Engineer: The target is the bacterial phage-like element PBSX protein XkdR: MRLSEAIKHLAVGAVDAESPVELLPAEVVSVSPVEIKLKENSKLIIPEDAIIIPKRMQSGGDDALEPGDRLMTAALTGGQSFFILDKV

The starting antibody Fv, numbered sequentially along each chain, is: VH: QVQLVESGGGVVRPGRSLRLSCAASGFTFSSYAMNWVRQAPGKGLEWVAYILHGGALKYYRDSVKGRFTISRDDSKNTLYLQMNSLRTEDTAVYYCARAAYVRVGGVIYYNTMDVWGLGTTVTVSS VL: DIVMTQSPLSLSVTPGEPASISCRSSQSLVDYNGQSLLDWYLQKPGHSPQLLIYLASNRASGVPDRFSGSGSGTEYTLKISRVEAEDVGVYYCMQSRGDSSTFGQGTKLEIK

In silico complex, binder last:
Amino acid sequence: MRLSEAIKHLAVGAVDAESPVELLPAEVVSVSPVEIKLKENSKLIIPEDAIIIPKRMQSGGDDALEPGDRLMTAALTGGQSFFILDKV
Amino acid sequence: QVQLVESGGGVVRPGRSLRLSCAASGFTFSSYAMNWVRQAPGKGLEWVAYILHGGALKYYRDSVKGRFTISRDDSKNTLYLQMNSLRTEDTAVYYCARAAYVRVGGVIYYNTMDVWGLGTTVTVSS
Amino acid sequence: DIVMTQSPLSLSVTPGEPASISCRSSQSLVDYNGQSLLDWYLQKPGHSPQLLIYLASNRASGVPDRFSGSGSGTEYTLKISRVEAEDVGVYYCMQSRGDSSTFGQGTKLEIK
Repeated sequence: MRLSEAIKHLAVGAVDAESPVELLPAEVVSVSPVEIKLKENSKLIIPEDAIIIPKRMQSGGDDALEPGDRLMTAALTGGQSFFILDKV
Repeated sequence: QVQLVESGGGVVRPGRSLRLSCAASGFTFSSYAMNWVRQAPGKGLEWVAYILHGGALKYYRDSVKGRFTISRDDSKNTLYLQMNSLRTEDTAVYYCARAAYVRVGGVIYYNTMDVWGLGTTVTVSS
Repeated sequence: DIVMTQSPLSLSVTPGEPASISCRSSQSLVDYNGQSLLDWYLQKPGHSPQLLIYLASNRASGVPDRFSGSGSGTEYTLKISRVEAEDVGVYYCMQSRGDSSTFGQGTKLEIK
């Protein structure tokens, strides 16, 4: 086995064991409180306490979230929290 | 006691309108998504419309889009269904149903209908 | 719309015997979170529907443990381990994976 193949094999195994981050498209449902829905399931709501909002997108920020904004998110810790990456 | 009580049903001719109401009590109405589900005589259940808490999201079955409007007044603990341009195939008992919320990880599911009203009858006939 | 197909449409069971009702969907009901968005309801004669099972396998509050749900993907089953007289009625599966929820046709359960 080549060294590069061994490194890839170990990396894949480590990633699988740690419940890797998933990139999920979403949409802003409300902003007081902030709630978002995943595009994949429109009745599944991510509540504010599970969302990590960049300061620029918080209320009063230069790019504050508005209902209907389309987002890309990163699902962290096996989907227990969601980081907003950016508007898309 | 958690209760849902529908009203506003009746007998009307095709093309007319009715407004259904659903009075909620015994729970924090503003925290729950709500549904209308109907059942034609001798037939199965048919989902009609959905509204999220705060009214942020609304969904309709295709056959009623543009004719029916779901709404809610959280200050009155009341769910509404405005039914315009009624057709004979809209004849049914209409149930109001509360969607439970179930948290799994970082997400909340608002789909499961855990409390149902007694229904109100709508008859559309010539 | 996601089509839900129940089998059988009618079932006659001797008290104390098991019963099984199948529900098939035209597409997967599993979401990103691994949850199957499938509920089971019972409508007893002359009554409003009542929730039995949510998210495929979880019993609603007050539902006896003789009721169980299983399945994933496109195939789901409701089982009653020992049928009782109070279990008579029409059983419906419902999906909430799509924007539009849809019910199966219903399965009428009767006592022999």

Analyst: Structures and binding changes alike are computed, with each change judged by how a prediction model scores the interface rather than by laboratory measurement.

Engineer: With H: and L: marking the antibody's heavy and light chains, and target residues unprefixed, what does H:Gly54Asn + L:Gly98Arg do?

Analyst: It gives a predicted gain and becomes the reference. In CDR-H2, H:Gly54 has no stable contact, whereas the asparagine hydrogen-bonds to Glu35. In CDR-L3, L:Gly98 grazes Lys43, and the arginine only brushes Glu40 and Lys43. An amide donating to a carboxylate is a plausible explanation, but neither substitution is isolated.

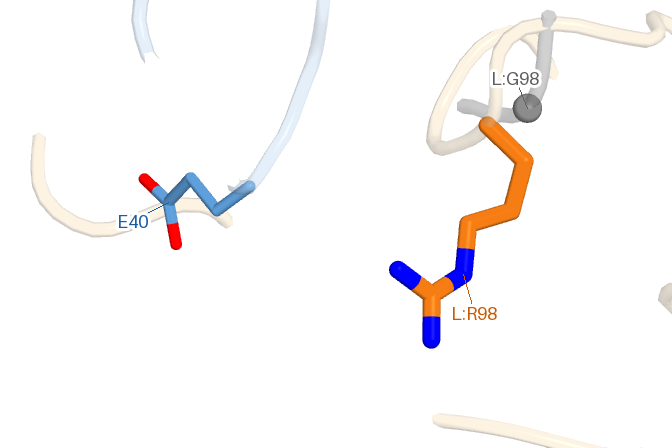
L:Gly98Arg near Glu40, with the old side chain gray, the new one orange and the target blue. Dashes in these pictures mark polar contacts in a single prediction; the text goes by what most predictions agree on, which may be fewer bonds.

Engineer: From there, what about H:Ile108Val + L:Asp99Tyr?

Analyst: The pair is far inferior by the score and is dropped. In the reference, H:Ile108 of CDR-H3 pairs its backbone with Ile45 and rests against Pro47, while L:Asp99 of CDR-L3 hydrogen-bonds to Ser42 and, through its backbone, to Lys43. The variant cannot be placed reliably, so its contacts are unknown. Tyrosine may crowd the target loop, or valine may cover Pro47 less well.

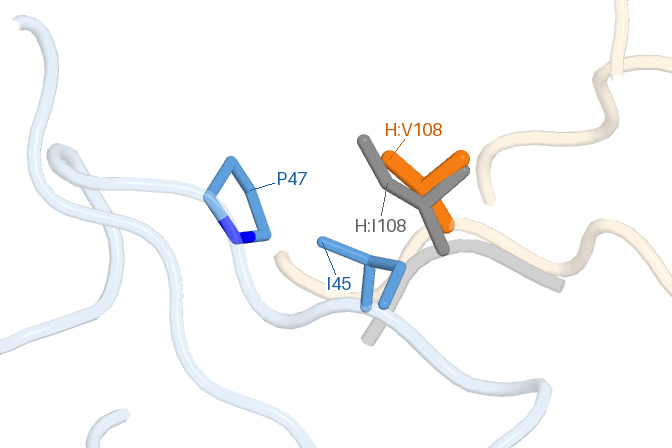
H:Ile108Val beside target Ile45 and Pro47.

Engineer: How does H:Gly105Ser + L:Ser96Tyr fare?

Analyst: It is level by the score, so the reference stays. H:Gly105 in CDR-H3 only skims Gly79 and Gln80, and serine hydrogen-bonds to their backbones. H:Ala56 also meets Val29. In CDR-L3, however, the backbone bond from L:Ser96 to Asn41 fades to a light touch with tyrosine. These changes may cancel, or each may matter little.

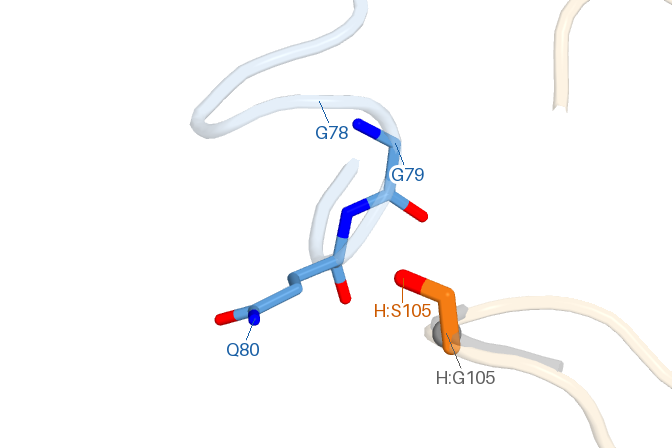
H:Gly105Ser with target Gly78, Gly79 and Gln80.

Engineer: And H:Tyr50Lys + H:Ile108Leu?

Analyst: That step brings a large predicted loss, and neither substitution is kept. H:Tyr50 in CDR-H2 lies against Lys43 in the reference, and H:Ile108 holds Ile45 and Pro47. No dependable arrangement emerges for the variant. A lysine might be repelled by Lys43, and leucine lacks the beta branching that favors an extended backbone, but both explanations are conjecture.

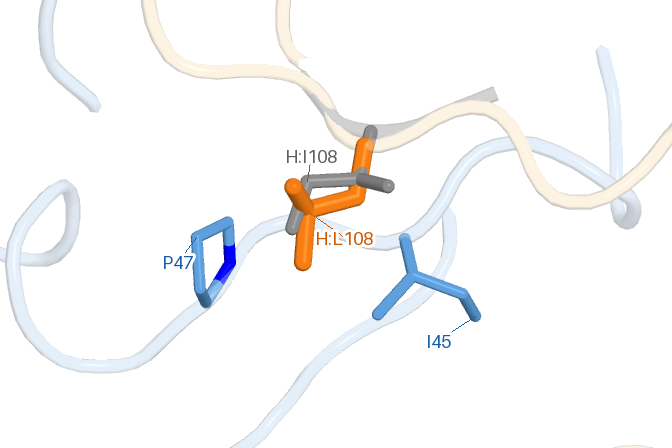
H:Ile108Leu next to target Ile45 and Pro47.

Engineer: What happens with L:Ser96Asp alone?

Analyst: Predicted binding is about the same, and serine stays. The backbone hydrogen bond to Asn41 gives way to packing and a salt bridge with Lys43. The charges are complementary, but the lost bond and the cost of stripping water from them may offset the attraction.

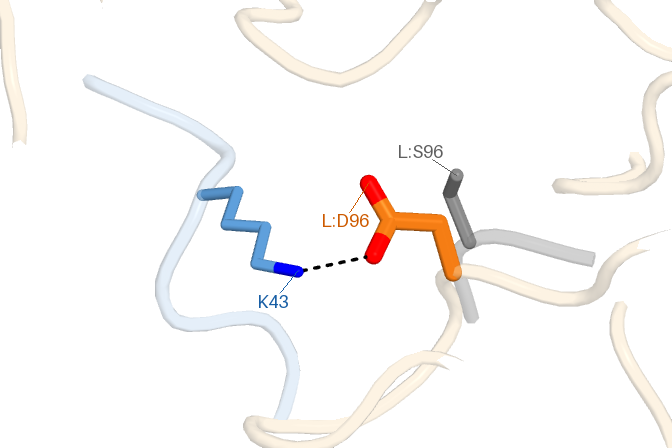
L:Ser96Asp and target Lys43.

Engineer: What does H:Arg103Tyr do in CDR-H3?

Analyst: It ties with the reference by the score and is set aside. Arginine forms a salt bridge with Asp49 in a target helix, while tyrosine finds no lasting partner. H:Gly106 loses its backbone bond to Gly79, but L:Tyr32 gains a bond to that residue's backbone, and H:Ala56 contacts Val29. The salt bridge seems dispensable, at least when other contacts adjust.

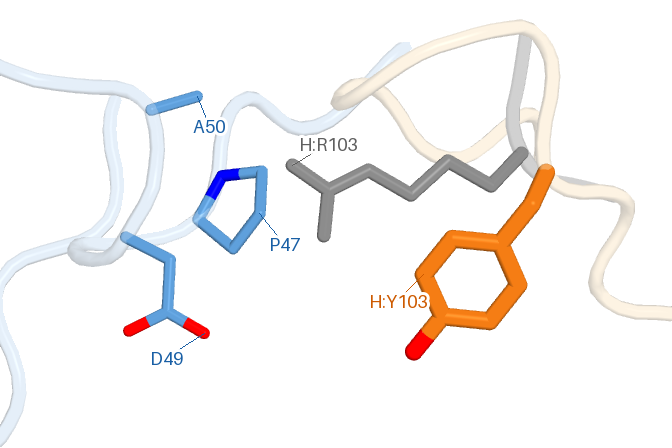
H:Arg103Tyr near target Pro47, Asp49 and Ala50.

Engineer: And L:Arg97Leu in CDR-L3?

Analyst: There is no clear predicted change, so arginine remains. It forms a salt bridge with Glu40, bonds to that residue's backbone, and uses its own backbone to bond to Asn41. Leucine simply leans on Asn41, while H:Ala56 again picks up Val29. The polar contacts may bring little net benefit because water competes for them.

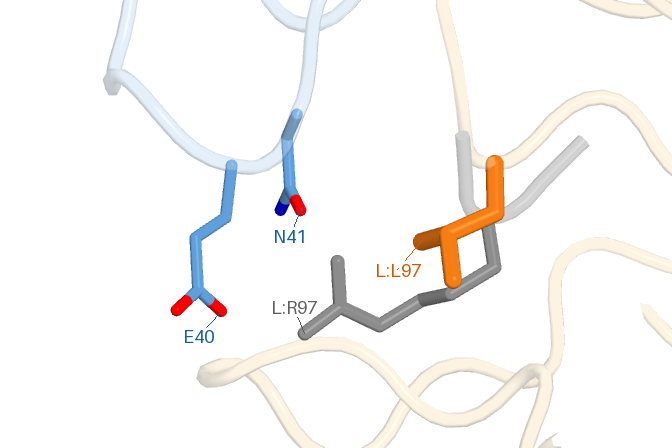
L:Arg97Leu beside target Glu40 and Asn41.

Engineer: How about H:Tyr110Thr in CDR-H3?

Analyst: This variant is superior by the score and takes over as the reference. Tyrosine pairs its backbone with Lys43 and lies against Ile45. Threonine gives up the packing, keeps the pairing and adds a side-chain hydrogen bond to the Lys43 backbone. Elsewhere, L:Arg97 loses its bond to the Glu40 backbone. A short, beta-branched residue with a hydroxyl close to the main chain probably suits this approach to the target strand.

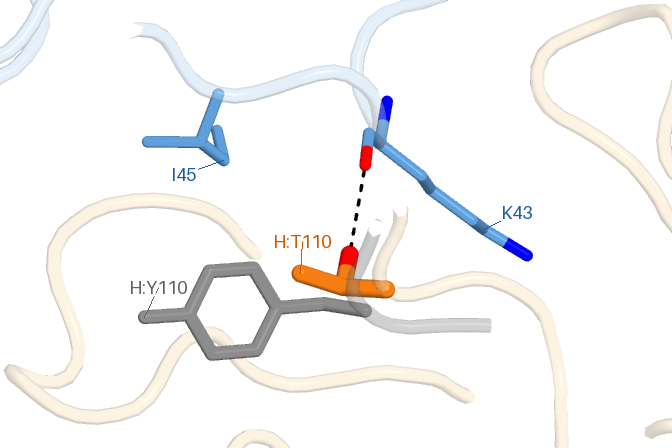
H:Tyr110Thr with target Lys43 and Ile45.

Engineer: In the same loop, what comes of H:Gly106Asp + H:Val107Ala?

Analyst: A predicted loss results, leaving the reference in place. Aspartate retains glycine's backbone bond to Gly79, presses against Ala50, Gly79 and Gln80, and bonds to the Ser81 backbone. Valine touches Leu44 and Phe82, but alanine reaches only Leu44. CDR-H2 gains contacts with Val29 and Lys43, while the links from H:Tyr59 to Lys37, H:Asn111 to Lys43 and L:Ser96 to Asn41 disappear. Reduced hydrophobic cover or a partly buried charge could be responsible.

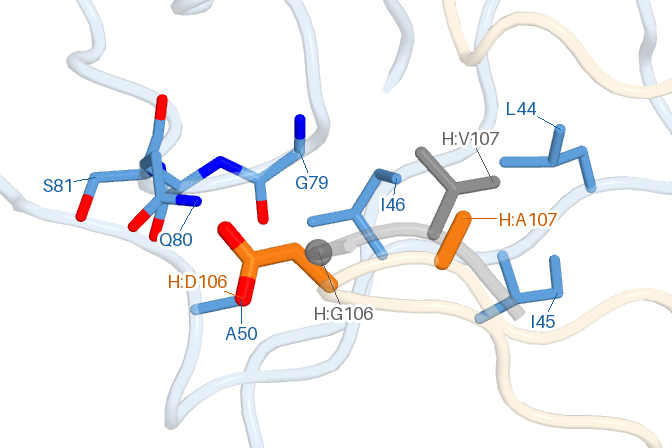
H:Gly106Asp + H:Val107Ala among target Leu44, Ile45, Ile46, Ala50, Gly79, Gln80 and Ser81.

Engineer: What about L:Asp99His + L:Ser101Trp in CDR-L3?

Analyst: By the score it is far inferior, and it is discarded. L:Asp99 hydrogen-bonds to the side chain and backbone of Ser42 and to Lys43, which L:Ser101 just brushes. The variant's placement is too uncertain to assign contacts. Bulky rings may not fit where small polar residues meet this loop, though the blame cannot be divided.

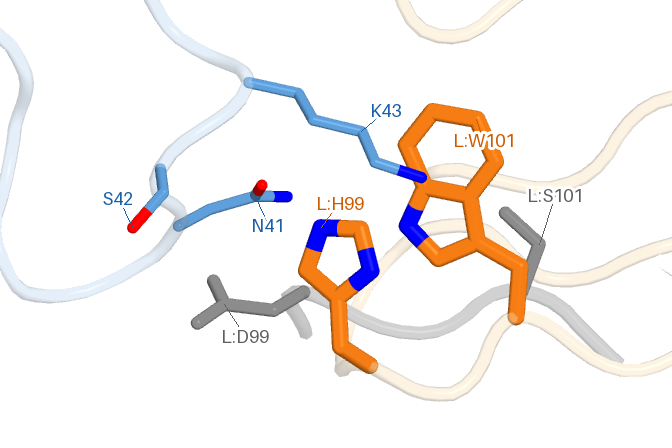
L:Asp99His + L:Ser101Trp laid onto the reference pose, with target Asn41, Ser42 and Lys43.

Engineer: How does L:Ser96Asn compare?

Analyst: It is comparable by the score and is not adopted. Asparagine makes the same backbone bond to Asn41 as serine, while L:Tyr32 loses its backbone bond to Glu40. Together with the aspartate result, this suggests that the position accepts several small polar side chains.

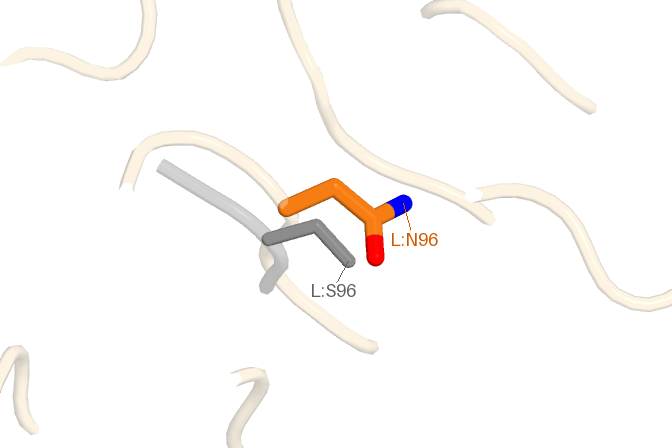
L:Ser96Asn, with no target residue close enough to draw.

Engineer: And H:Leu52Val in CDR-H2?

Analyst: The prediction is essentially unchanged, so leucine stays. Leucine contacts Ile45, whereas the shorter valine settles against Val29. H:Asn54 gains a bond to the Val29 backbone, and the bonds from H:Tyr59 to Lys37 and L:Tyr32 to Glu40 go. One hydrophobic contact apparently stands in for another.

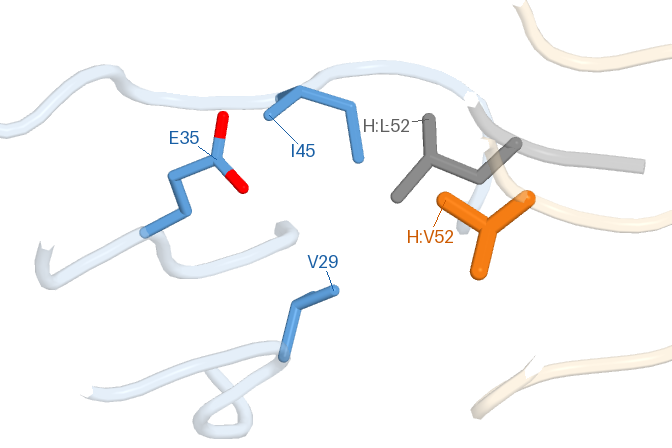
H:Leu52Val near target Val29, Glu35 and Ile45.

Engineer: What is the result of H:Tyr50Ala + L:Tyr32Arg?

Analyst: The predicted loss is large, and the reference holds. Alanine keeps only a trace of the H:Tyr50 contact with Lys43. In CDR-L1, L:Tyr32 sits against Leu24, Leu38 and Glu40. Arginine still meets Leu24 and forms salt bridges with Glu22 and Glu40, but leaves Leu38. Among other shifts, H:Thr110 loses its backbone pairing with Lys43 and H:Leu57 leaves Val29. The new charge pairs seem unable to replace the lost packing and pairing, although either substitution could be the cause.

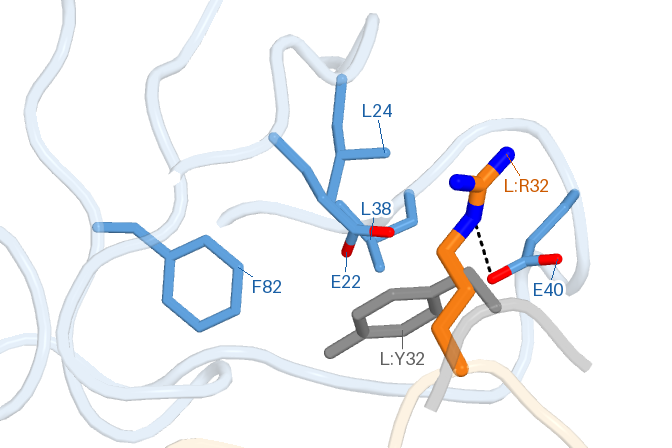
L:Tyr32Arg among target Glu22, Leu24, Leu38, Glu40 and Phe82.

Engineer: What does L:Tyr32Phe do?

Analyst: It yields a predicted gain and is carried forward as the reference. The ring keeps Leu24 and Leu38, gives up its packing and backbone bond with Glu40, and reaches Phe82. Packing also spreads elsewhere, with H:Leu52 meeting Val29, H:Val107 meeting Ile46 and H:Ile108 meeting Ile45. Removing the hydroxyl probably lets the ring sit more comfortably on this hydrophobic face of the target's strands.

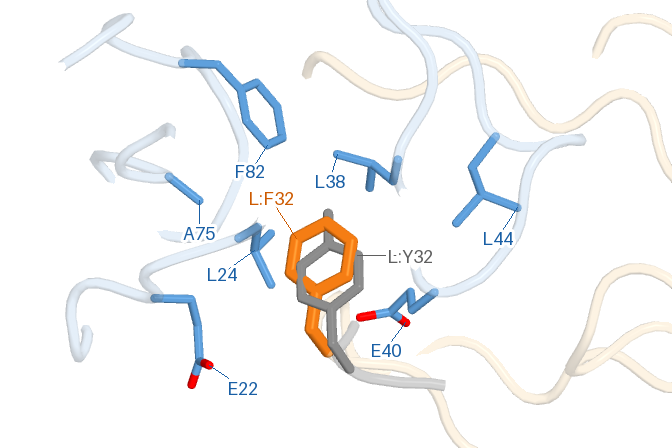
L:Tyr32Phe with target Glu22, Leu24, Leu38, Glu40, Leu44, Ala75 and Phe82.

Engineer: How does H:Asn54Phe fare?

Analyst: It is neutral by the score, and asparagine is retained. In this reference the asparagine only grazes Val29 and Ser30, without its earlier bond to Glu35. Phenylalanine makes no persistent contact, and H:Leu52 loses Val29. The position now looks peripheral, offering a large ring little to bury itself against.

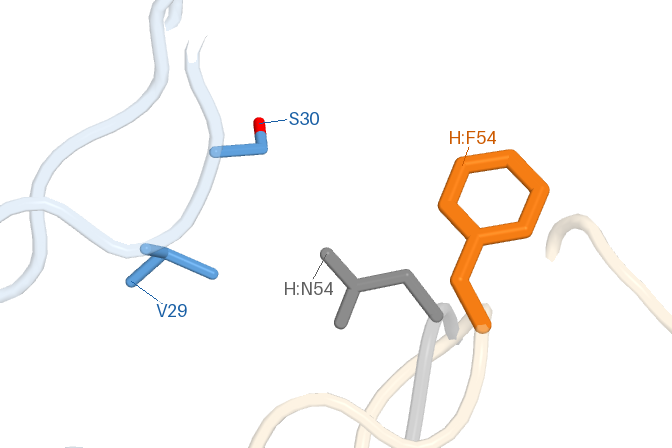
H:Asn54Phe beside target Val29 and Ser30.

Engineer: What about H:Leu57Tyr + L:Phe32Leu?

Analyst: Neither a gain nor a loss is predicted, so the reference stands. In CDR-H2, H:Leu57 contacts Val29 and Lys37, and tyrosine trades Val29 for Ser42. H:Tyr59 and L:Asp99 each lose a hydrogen bond to Ser42. L:Leu32 retains Phe82 but no longer reaches Leu24 or Leu38. The contacts do not readily explain the tie, though leucine at least keeps that position nonpolar.

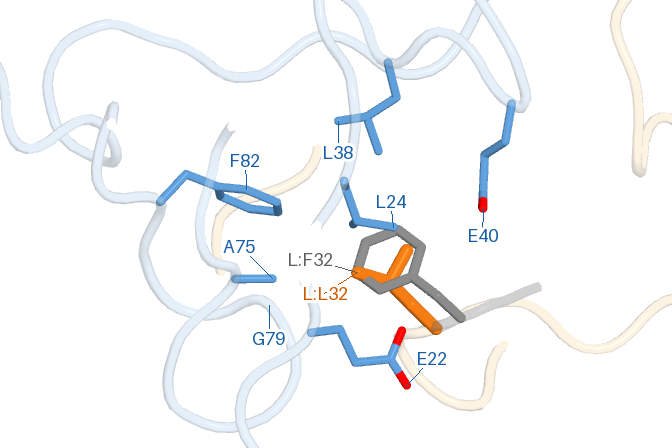
L:Phe32Leu among target Glu22, Leu24, Leu38, Glu40, Ala75, Gly79 and Phe82.

Engineer: And H:Gly106Asn + L:Leu37Trp?

Analyst: That pair is far inferior by the score and is not kept. Asparagine exchanges glycine's backbone pairing with Gly79 for contact with Ala50 and Gln80 and a bond to the Gln80 backbone. In CDR-L1, L:Leu37 hardly reaches Asn41, whereas tryptophan pushes against Asn41, Lys43 and Leu44. H:Tyr59 and L:Arg97 rearrange their bonds, H:Val107 loses Ile46, and H:Asn111 loses Lys43. Extra bulk at either site may displace CDR-H3.

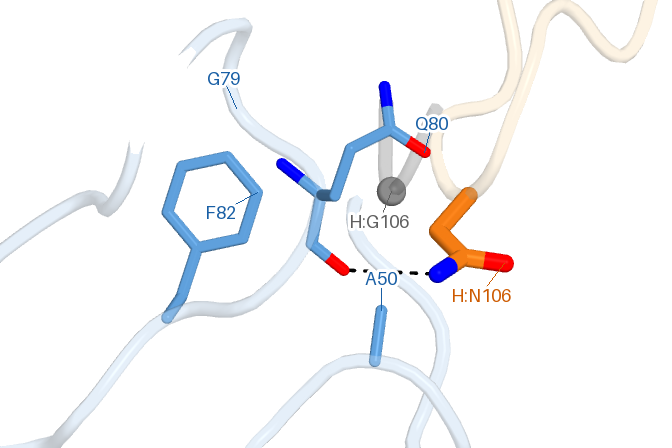
H:Gly106Asn near target Ala50, Gly79, Gln80 and Phe82.

Engineer: Which design is best overall?

Analyst: The one carrying H:Gly54Asn + H:Tyr110Thr + L:Tyr32Phe + L:Gly98Arg. It is far superior to the start by the score, and its interface is predicted with confidence.

Its sequence is: VH: QVQLVESGGGVVRPGRSLRLSCAASGFTFSSYAMNWVRQAPGKGLEWVAYILHNGALKYYRDSVKGRFTISRDDSKNTLYLQMNSLRTEDTAVYYCARAAYVRVGGVIYTNTMDVWGLGTTVTVSS VL: DIVMTQSPLSLSVTPGEPASISCRSSQSLVDFNGQSLLDWYLQKPGHSPQLLIYLASNRASGVPDRFSGSGSGTEYTLKISRVEAEDVGVYYCMQSRRDSSTFGQGTKLEIK

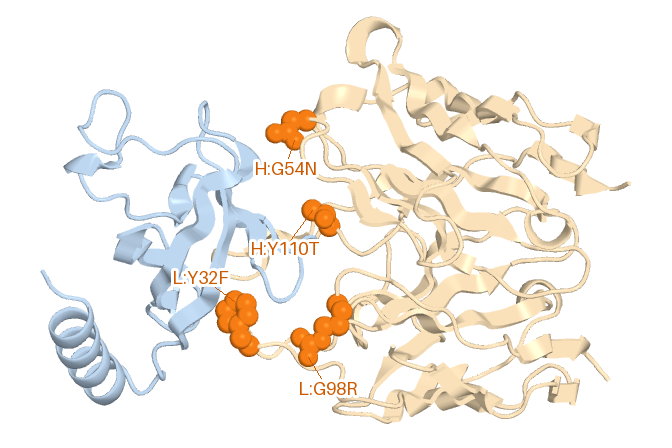
The whole final complex, with the target pale blue, the binder pale orange and side chains that differ from the start as orange spheres.

Engineer: What does this target want from a binder?

Analyst: The predictions favor a CDR-H3 that pairs backbone to backbone with the target, through H:Gly106 to Gly79, H:Ile108 to Ile45 and H:Thr110 to Lys43, where threonine outranks tyrosine. They also favor nonpolar cover for the target's strands, with H:Val107 on Leu44, Ile46 and Phe82, L:Phe32 on Leu24, Leu38 and Phe82, and an aliphatic residue such as H:Leu52 near Val29 and Ile45. Around Ser42 and Lys43, the favored design keeps aromatic H:Tyr50 and H:Tyr59 and small, polar L:Asp99 and L:Ser101.

There is modelled latitude at H:Asn54, H:Arg103, L:Ser96 and L:Arg97, where the single substitutions change little even when a salt bridge comes or goes. The predicted losses all involve pairs, so the cautions are tentative: avoid crowding the loop from Asn41 to Lys43, enlarging H:Gly106, trimming H:Val107, replacing H:Tyr50 or H:Ile108, or putting a charge in place of L:Phe32.